# Designing a Binder for an Acidic Helix and an Aromatic Pocket: Worked Steps on a SUKH Protein

The target is a SUKH superfamily protein from Undibacterium, possibly one domain of a longer chain. Its binding site poses two chemical problems side by side. One helix presents a run of acids, Asp73, Asp74, Asp77, Asp80 and Glu81, with Glu67 and Asp62 nearby. Next to it lies a more mixed surface, where Tyr98, His104, Tyr120 and Tyr140 offer aromatic faces and polar groups together. A binder has to answer the negative charge in one place and fill an aromatic surface in the other.

Target sequence: MHADFKKWLIQAGICKENEIKGVAEAEIKSLEATFSVTLPGSYKDFLRQCGVSAGVFCQDVDFFYDEIVRLKDDFTDALDEWNKTFRPPEKAFVFSAYQGGSYHYFVCDGNDNPPIYVFYEENLEPVIVAAEFIEYMKKYISAHQGQRGQV

The binder is a minibinder of 87 residues. In the starting model, its Arg2, Arg4 and Arg22 face the acidic helix, Lys27 reaches the target's Asp62 and Glu67, and the loop around Phe62 meets the aromatic surface.

Starting binder sequence: GRVRMRRLKLKVEGATIVAVTRGDETKIYVEADNAETAKRVAEKVRKVLGIKEEPKYYLPAFPQHKKKVEGKYIVKNVDVEKLRELQ

The predicted pose of the binder on its target:
């Protein structure tokens, strides 16, 4: 069973249905080939449902398909600039970045709903911010609902 | 080779400006506690960099902050170092 991110975004009042667009299956497979990984099923569900756009959701981060392909390289560049010794595992997939200041990733190790790591500029090591990708997404969707009352 | 990402972060007149550049494309974020400040500083960014496009404004996703407004540009071939003139 997989999460219905599109439904959650609509029910939370974050997006209208016509603002939500998913990534085609061929593009998801191309992404896996580019990074030589098998993406977690929970993350592929997100991409299929919302991976191209989702209205105002996550507009202050890199999060969507046209942004994510470069994030692992961006993370390496940031680690070099920050003089960090940490390097992500080979099978890490960086799926979000907050304006170049933090990088969000999971490890593609066969777990369908993996823990989420974040590396912050001020830290020497990554931290786990959610035990599961679906939990991470619920937190972000809940966070946006709290902001929707201000335009 | 590969195009290296570059990042610049500045504080200007009560706003935070972040510019992230890869190759010829730069994303610029102007974040402030209120719309007046965000719009004022975003206009200064637009003028100093010669940007023709209007910024997009939105509320940030993070609920633990009070009202914040963020202006965003996605532009090509700007001289990001000129932002230091606003300090």
């Amino acid at each position: 069973m997989h999460a219905d991110f599109k439904k959650w975004l609509i029910q939370a009042g974050i997006c209208k249905e016509n603002e939500i667009k998913g990534v085609a299956e061929a593009e998801i497979k191309s992404l896996e080939a580019t990074f030589s990984v098998t993406l977690p099923g929970s993350y592929k569900d997100f991409l299929r449902q919302c991976g191209v756009s989702a209205g105002v959701f996550c507009q202050d981060v890199d999060f969507f398909y046209d942004e994510i392909v470069r994030l692992k390289d961006d993370f390496t560049d940031a680690l070099d600039e920050w003089n960090k010794t940490f390097r992500p595992p080979e099978k890490a997939f960086v799926f979000s970045a907050y304006q170049g200041g933090s990088y969000h990733y999971f490890v593609c190790d066969g777990n369908d709903n993996p823990p989420i790591y974040v590396f912050y500029e001020e830290n020497l090591e990554p931290v786990i911010v959610a035990a599961e990708f679906i939990e991470y997404m619920k937190k972000y969707i809940s966070a946006h609902q709290g902001q929707r009352g201000q335009v | 080779g590969r195009v290296r990402m570059r990042r610049l972060k500045l504080k200007v007149e009560g706003a935070t400006i972040v510019a992230v550049t890869r190759g010829d494309e730069t994303k610029i974020y102007v974040e402030a506690d209120n719309a007046e400040t965000a719009k004022r500083v975003a206009e200064k960014v637009r003028k100093v960099l010669g940007i023709k496009e209007e910024p997009k404004y939105y509320l940030p996703a993070f609920p633990q902050h009070k009202k914040k407004v963020e202006g965003k540009y996605i532009v090509k071939n700007v001289d990001v170092e000129k932002l230091r003139e606003l300090q």

Structures and binding changes alike are computed here; no measurement has confirmed any of them. Each step mutates the best design so far, called the baseline, and a mutation is carried forward only if the predicted binding improves.

## Strand 3, strand 5 and the loop at position 63

Problem: Tyr29 sits on the binder's strand 3 and Pro63 in the loop after strand 4. In a hypothetical where the baseline acquires Y29E/P63W, which direction would binding move?

Solution: Probably nowhere; the prediction stays flat, and the baseline is kept. Tyr29 packs against the target's Asp60 and Gln99, while Glu29 hydrogen-bonds to Tyr98. Pro63 touches only Ala143, whereas Trp63 spreads over Tyr98, His104, Val129 and Tyr140. The whole pose shifts, however, and Met5 loses its backbone hydrogen bond to Asp77. Perhaps the new aromatic contacts are offset by such losses.

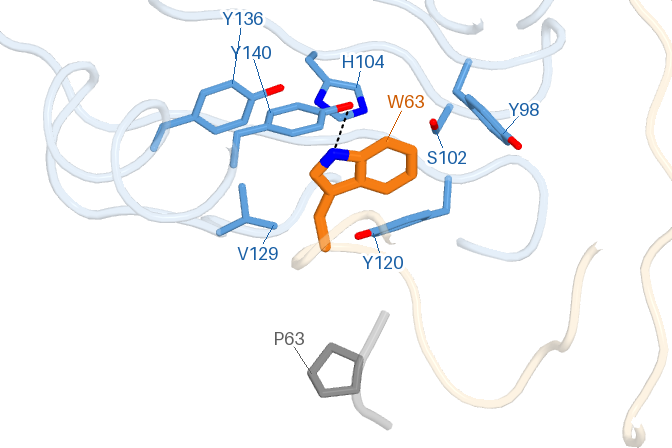
P63W with the old binder laid onto the new pose, the old side chain gray, the new one orange, and target residues including Tyr98, His104 and Tyr140 blue. The close-ups each come from a single predicted structure, whose polar contacts are dashed; the text goes by what most predictions agree on, which may be fewer bonds.

Problem: Lys67 and Glu70 both lie on strand 5. Does the K67H/E70Q variant outperform the baseline at binding?

Solution: No, the two are predicted to perform alike, and the baseline stands. Position 67 has no steady contact with the target before or after. Glu70 hydrogen-bonds to Gln99 but sits near the like charge of Asp60. Gln70 removes that charge clash and hydrogen-bonds to both Tyr98 and Gln99. On paper this is tidier chemistry, yet the contacts do not show why it brings no predicted gain.

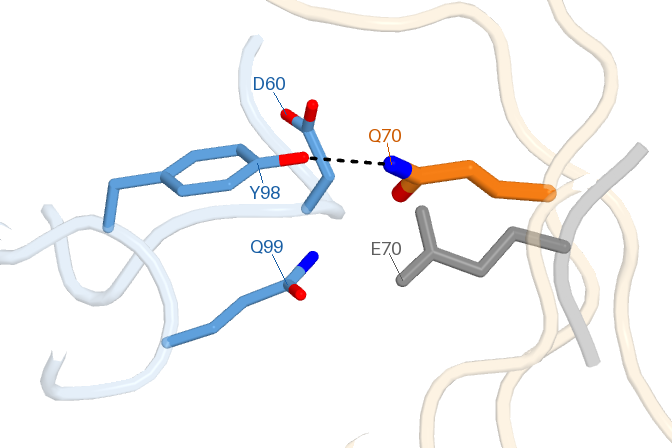
E70Q beside the target's Asp60, Tyr98 and Gln99.

## Position 5, strand 1 and the acidic helix

Problem: Met5 lies in the loop facing the target's acidic helix, and Leu59 on strand 4. Answer with up, down, or flat: how does the M5E/L59Q variant affect binding?

Solution: Down, by prediction, so neither mutation is kept. Met5 packs on Asp74 and makes a backbone hydrogen bond to Asp77. Glu5 gains a hydrogen bond to Tyr103 but brings its negative charge close to Asp62 and Asp74. Meanwhile Leu59 packs on Gln147, Gln150 and Val151, and Gln59 keeps only Gln147. Charge repulsion at position 5 is a likely contributor, though the pair cannot be separated here.

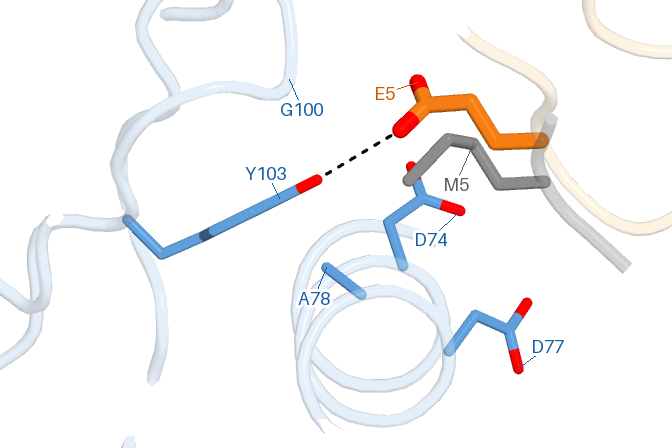
M5E near the target's Asp74, Asp77 and Tyr103.

Problem: Arg7 is on strand 1 and Glu70 on strand 5. In the computational model, does R7Q/E70I tighten or loosen the complex with the target?

Solution: Neither; the modelled complex is about as strong as before, and the baseline is unchanged. Arg7 forms a salt bridge with Glu121, packs on Gly100 and hydrogen-bonds to the backbone of Gln99. Gln7 retains only that last bond. Ile70 exchanges the hydrogen bond to Gln99 for packing on Asp60. The flat result suggests that the salt bridge to Glu121 adds little, unless a benefit from Ile70 hides its loss.

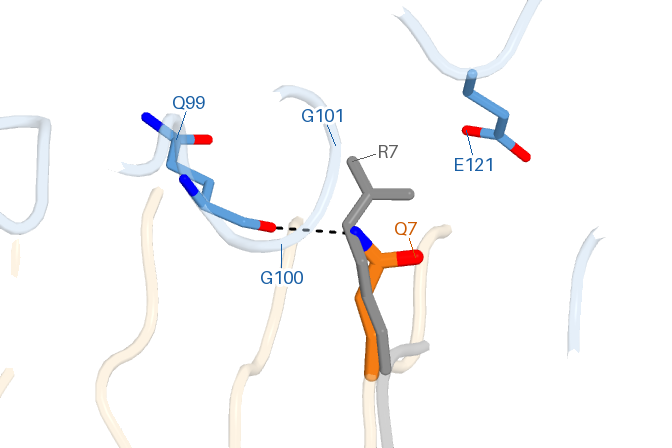
R7Q beside the target's Gln99, Gly100 and Glu121.

Problem: Position 5 changes again, this time to a positive residue, together with Pro60 on strand 4. In a hypothetical where the baseline acquires M5R/P60A, which direction would binding move?

Solution: Upward, most likely, and both mutations join the baseline. Arg5 keeps the backbone hydrogen bond to Asp77 and adds a salt bridge with Glu81, packing on Asp77 and Ala78, and hydrogen bonds to Tyr103 and the backbone of Gly100. Position 60 makes only marginal contact either way. Opposite charges meeting at the acidic helix offer a natural explanation, although P60A is not tested apart from it.

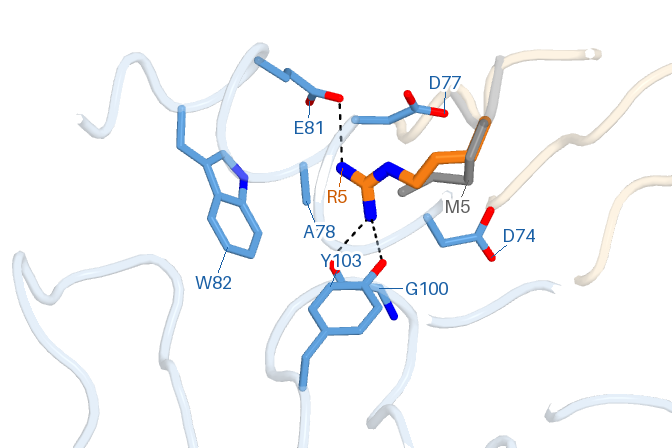
M5R among the target's Asp74, Asp77, Glu81, Gly100 and Tyr103.

## The loop from 61 to 63

Problem: Ala61 opens the loop after strand 4. Does the A61K variant outperform the baseline at binding?

Solution: No, they are predicted to perform alike, and Ala61 stays. Alanine packs on Cys58 of the target and makes a backbone hydrogen bond to Asp60. Lys61 preserves that bond, packs on Asp60, Tyr140, Ala143 and His144, and hydrogen-bonds to Gln147. Elsewhere Leu59 loses its packing on Gln147, and Glu70 its hydrogen bond to Tyr98. These losses may cancel what the longer side chain gains.

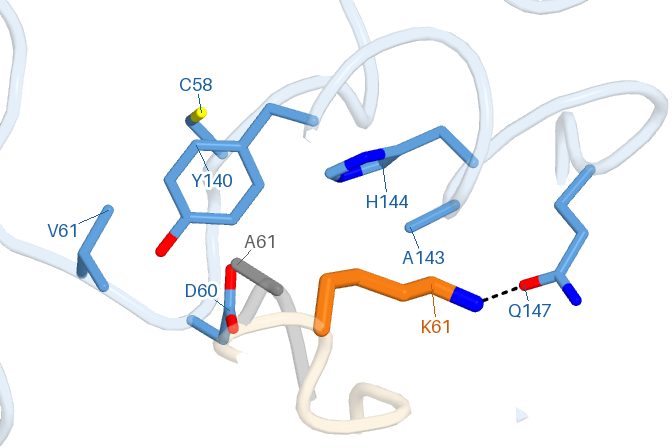
A61K near the target's Asp60, Tyr140, Ala143, His144 and Gln147.

Problem: Leu59 ends strand 4, and Phe62 sits in the loop against the aromatic surface. Answer with up, down, or flat: how does the L59I/F62Y variant affect binding?

Solution: Flat, according to the model, so the baseline keeps Leu59 and Phe62. Phe62 packs on Val61, Tyr98, His104 and Tyr140 of the target. Tyr62 holds all of that packing and adds hydrogen bonds to Ser102 and His104. Ile59 packs on Gln147 and Val151, where Leu59 packs on Gln147 and Gln150. The tyrosine looks well suited to this mixed surface, but the contacts do not explain why the pair gains nothing.

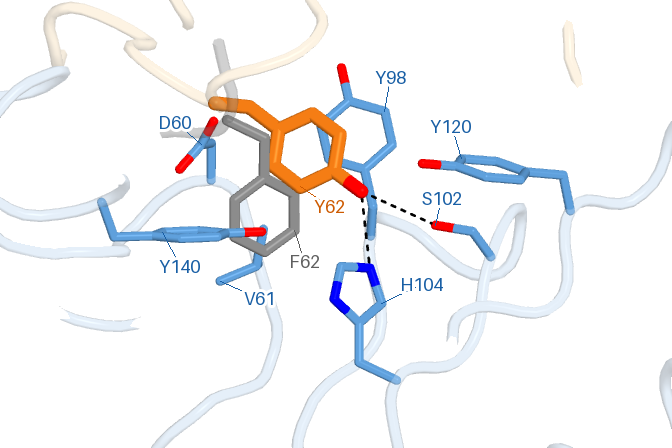
F62Y beside the target's Tyr98, Ser102, His104 and Tyr140.

Problem: Pro63 is the next residue along the loop. In the computational model, does P63R tighten or loosen the complex with the target?

Solution: It tightens the complex, by prediction, and Arg63 joins Arg5 and Ala60 in the baseline. Proline packs on Tyr140 only. Arginine hydrogen-bonds to Tyr120 and packs on Val129, while neighbouring Ala61 now packs on Tyr140 and Ala143, and Phe62 gains a backbone hydrogen bond to Asp60. The longer, polar side chain probably helps by reaching Tyr120, with the resettled loop as a possible second contribution.

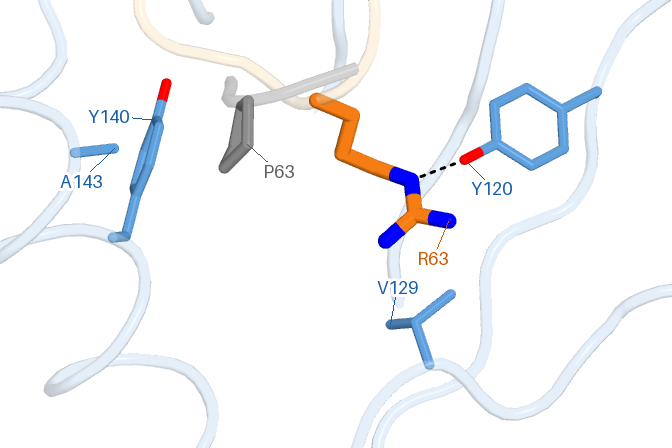
P63R with the target's Tyr120, Val129, Tyr140 and Ala143.

Problem: Phe62 is mutated once more, now with Arg63 beside it and with Lys67 on strand 5 changed too. In a hypothetical where the baseline acquires F62Y/K67G, which direction would binding move?

Solution: Upward, most likely, and both mutations are carried forward. Tyr62 retains the packing of phenylalanine on Val61, Tyr98, His104 and Tyr140, and again adds hydrogen bonds to Ser102 and His104. Gly67 barely meets Gln147, where Lys67 has no steady contact. Nearby, the binder's His65 gains a hydrogen bond to Tyr98. The added hydroxyl plausibly helps, but F62Y is flat when paired with L59I, so the credit remains shared and uncertain.

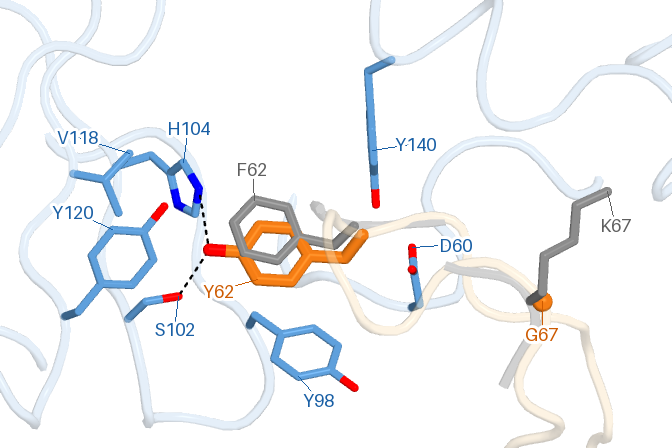
F62Y/K67G, with the target's Tyr98, Ser102, His104 and Tyr140 in view.

## Position 22 beside the helix

Problem: Arg22 is on strand 2, facing the target's acidic helix. Does the R22Y variant outperform the baseline at binding?

Solution: No, they are predicted to perform alike, and Arg22 stays. Arginine packs on Arg70 and Asp74 and forms a salt bridge with Asp74. Tyr22 gives up the salt bridge and packs on Arg70 alone. The prediction does not seem to lean heavily on this charge pair, perhaps because other basic residues of the binder already face the helix.

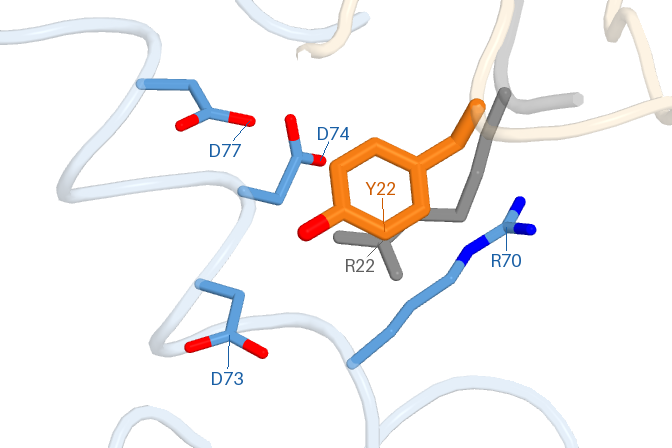
R22Y near the target's Arg70, Asp73 and Asp74.

Problem: The same position now takes a shorter basic residue, while Leu59 on strand 4 changes as well. Answer with up, down, or flat: how does the R22K/L59M variant affect binding?

Solution: Flat, in the model's estimate, and the baseline does not move. Lys22 keeps the salt bridge with Asp74 but loses the packing on Arg70 and Asp74. Met59 packs on Gln147, Gln150 and Val151, just as leucine does. Both replacements are chemically conservative, which fits a prediction that hardly changes.

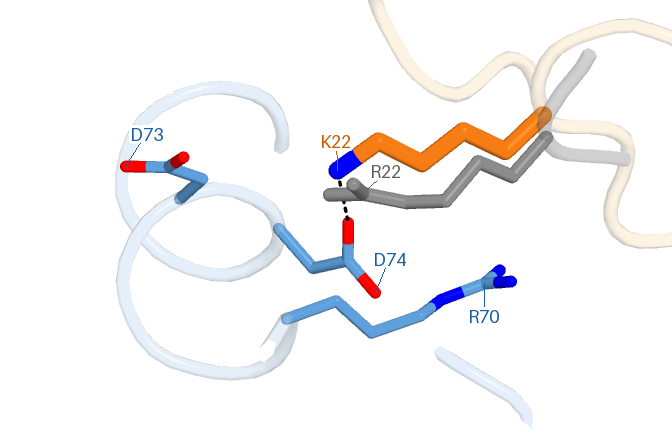
R22K beside the target's Arg70, Asp73 and Asp74.

## Strands 3 and 4, with the loop between strands 4 and 5

Problem: Tyr29 on strand 3 and Tyr57 on strand 4 both lose their aromatic rings. In the computational model, does Y29A/Y57M tighten or loosen the complex with the target?

Solution: It loosens the complex, by prediction, and both tyrosines remain. Yet the partners are the same before and after: position 29 packs on Gln99, and position 57 on Val151. The contacts therefore do not explain the loss. Smaller contact surfaces are one possibility, but the step cannot say which mutation matters.

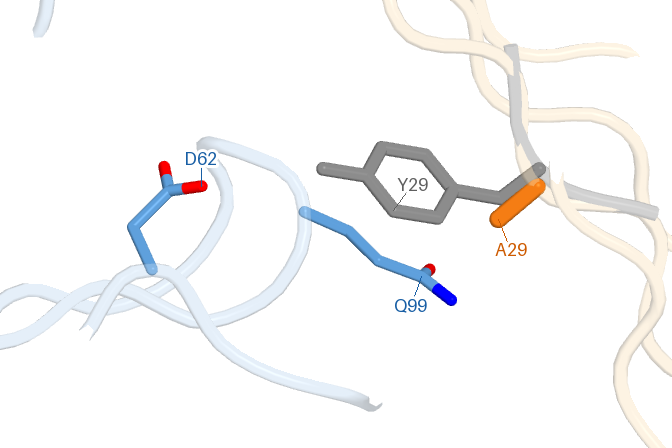
Y29A close to the target's Asp62 and Gln99.

Problem: Arg63, in the loop, is returned to proline while the rest of the baseline is kept. In a hypothetical where the baseline acquires R63P, which direction would binding move?

Solution: Probably nowhere; the predicted binding stays flat, and Arg63 is retained. Arginine hydrogen-bonds to Tyr120 and packs on it, whereas Pro63 has no steady contact. The earlier exchange from proline to arginine is predicted to help, but that is before Tyr62 and Gly67 are in place. The value of Arg63 thus appears to depend on its surroundings.

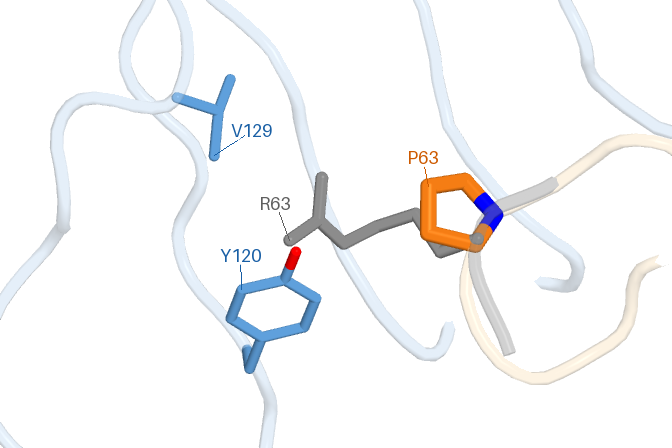
R63P with the target's Tyr120 and Val129.

Problem: Lys27 sits on strand 3, opposite the target's Asp62 and Glu67. Does the K27L variant outperform the baseline at binding?

Solution: No, it underperforms by a large predicted margin, and Lys27 stays. Lysine forms salt bridges with both Asp62 and Glu67. Leu27 has no charge to offer them and packs on Arg70 instead. Leaving two acids without their basic partner is the likeliest reason for the drop. Some packing elsewhere also goes, including that of Arg2 on Asp73.

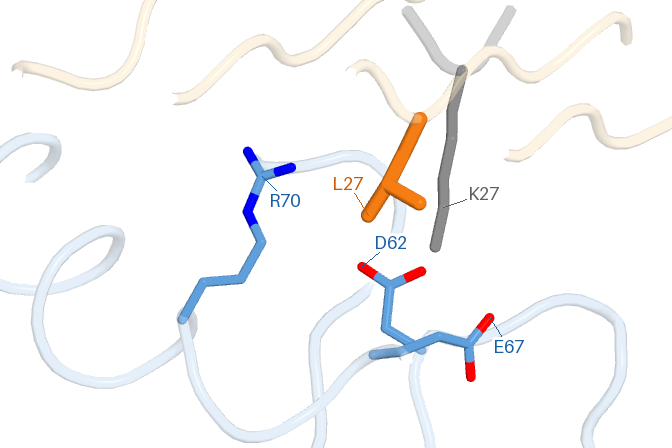
K27L near the target's Asp62, Glu67 and Arg70.

Problem: Tyr58 and Ala60 both lie on strand 4. Answer with up, down, or flat: how does the Y58K/A60M variant affect binding?

Solution: Down, the model predicts, so both residues are kept. Lys58 still packs on Gln59 and Asp60 and adds a hydrogen bond to the backbone of Gln59. Met60 keeps its backbone hydrogen bond to Gln147 and its packing on Asp60, and also reaches Tyr98. Glu70, however, loses its contacts with Tyr98. The local contacts look no poorer, so they give no clear reason for the decline.

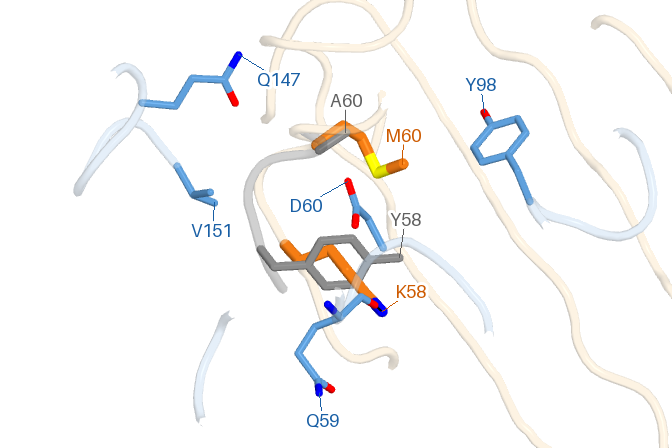
Y58K/A60M beside the target's Gln59, Asp60, Tyr98 and Gln147.

## Across the interface, from the acidic helix to strand 4

Problem: Arg5 faces the acidic helix and Arg63 the aromatic surface; both are replaced by uncharged residues. In the computational model, does R5M/R63V tighten or loosen the complex with the target?

Solution: It loosens the complex, with a large predicted loss, and both arginines stay. Met5 keeps the backbone hydrogen bond to Asp77 and packing on Asp74, but the salt bridge with Glu81 and the hydrogen bonds to Tyr103 and Gly100 disappear. Val63 has no steady contact. Since R63P alone is flat, most of the damage plausibly comes from position 5, although valine is not proline.

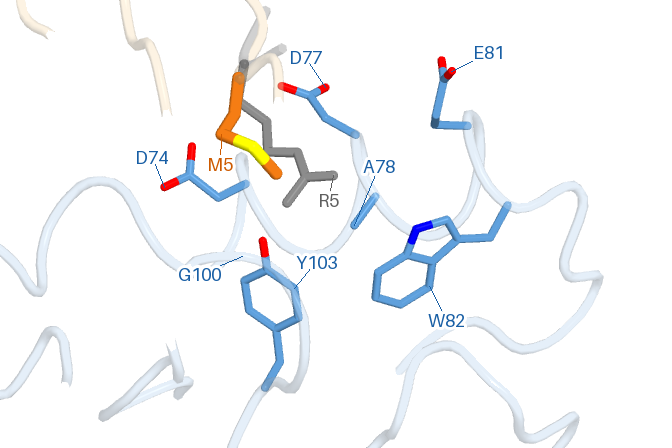
R5M with the target's Asp74, Asp77, Glu81, Gly100 and Tyr103.

Problem: Lys56 is on strand 4, at the margin of the interface. In a hypothetical where the baseline acquires K56E, which direction would binding move?

Solution: Probably nowhere; the prediction is flat, and Lys56 remains. Lysine scarcely meets Gln59, while Glu56 hydrogen-bonds to it. Arg22 also gains a salt bridge with Asp73. An isolated polar contact at the margin may simply be worth little.

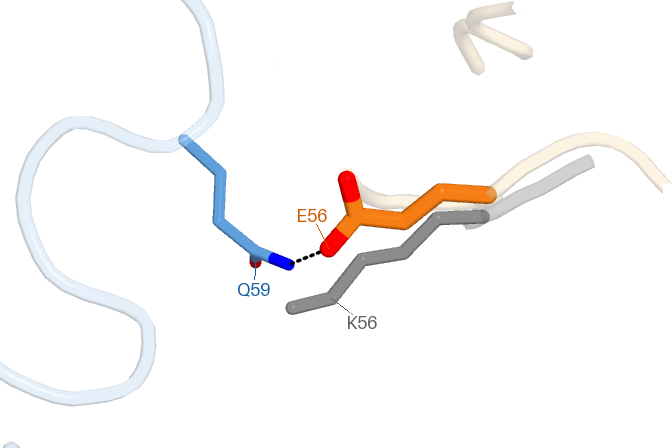
K56E beside the target's Gln59.

Problem: Arg2 lies in the loop by the acidic helix, and Arg7 on strand 1. Does the R2M/R7P variant outperform the baseline at binding?

Solution: No, the two are predicted to perform alike, and both arginines are kept. Arg2 has salt bridges with Asp73 and Asp77, but Met2 only grazes Asp77. Pro7 still packs on Gly100 without arginine's hydrogen bond to Gln99 or its salt bridge with Glu121. Meanwhile Arg4 moves from Asp77 and Asp80 to Glu81. With several basic residues near these acids, one may partly cover for another.

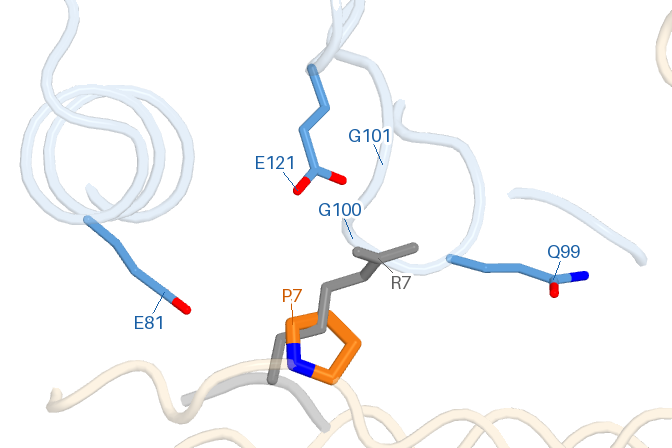
R7P near the target's Gln99, Gly100 and Glu121.

Problem: Ala61, in the loop, is exchanged for a small polar residue. Answer with up, down, or flat: how does the A61S variant affect binding?

Solution: Down, by prediction, and Ala61 stays. Alanine packs on Tyr140, Ala143 and His144 and makes a backbone hydrogen bond to Asp60. Ser61 keeps that bond and adds one to Gln147, but packs only on His144. The lost packing on Tyr140 and Ala143 probably outweighs the new polar contact. Lys61, which covers both residues, is predicted flat, in keeping with this reading.

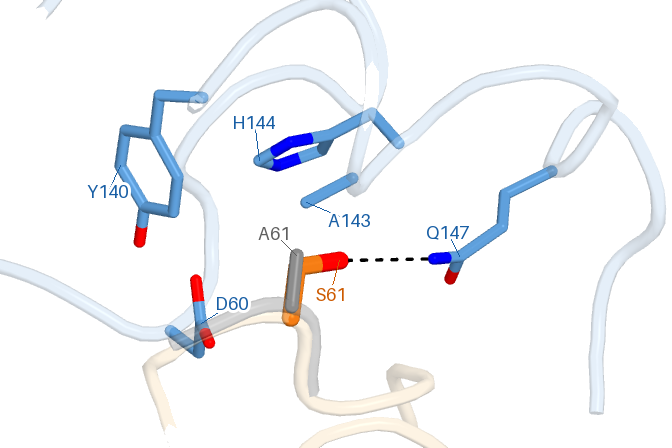
A61S with the target's Asp60, Tyr140, Ala143, His144 and Gln147.

The best design overall is the baseline reached with F62Y/K67G. It carries M5R, P60A, F62Y, P63R and K67G, and its predicted binding is far stronger than that of the start.

Final binder sequence: GRVRRRRLKLKVEGATIVAVTRGDETKIYVEADNAETAKRVAEKVRKVLGIKEEPKYYLAAYRQHKGKVEGKYIVKNVDVEKLRELQ

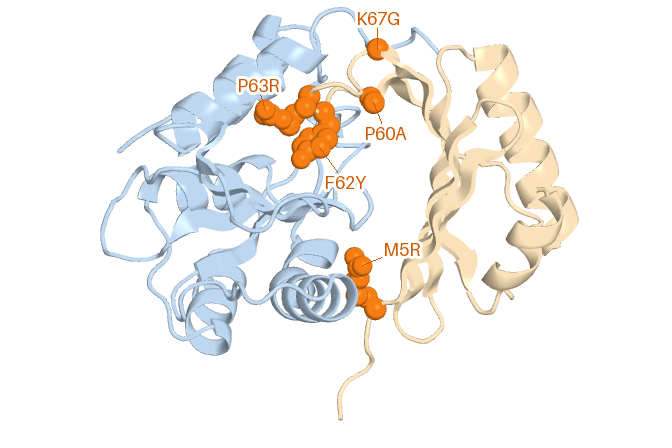
The whole final complex, with the target pale blue, the binder pale orange, and the side chains that differ from the start as orange spheres.

## What this target wants from a binder

The predictions favor positive charge where the target is acidic. Lys27, between Asp62 and Glu67, has the clearest support, because replacing it alone is predicted to be very costly. Position 5 favors arginine: the steps that introduce and remove it point the same way, and glutamate there accompanies a loss, though each step includes a second mutation. Arg2, Arg7 and Arg22 look more replaceable.

On the aromatic side, position 62 suits a ring that packs on Tyr98, His104 and Tyr140. Tyrosine adds hydrogen bonds, but its benefit over phenylalanine is not isolated. Position 61 needs to keep its packing on Tyr140 and Ala143, which alanine does and serine largely does not. Arginine at position 63 helps in one setting and is neutral in another.

Position 59 tolerates isoleucine or methionine in the pairs tried, while glutamine appears in a weaker pair. Tyr29, Tyr57, Tyr58 and Ala60 are best changed cautiously, since paired mutations there are predicted to hurt for reasons the contacts leave open. Above all, the predictions advise against placing negative charge against the acidic helix, or taking away the lysine that answers Asp62 and Glu67.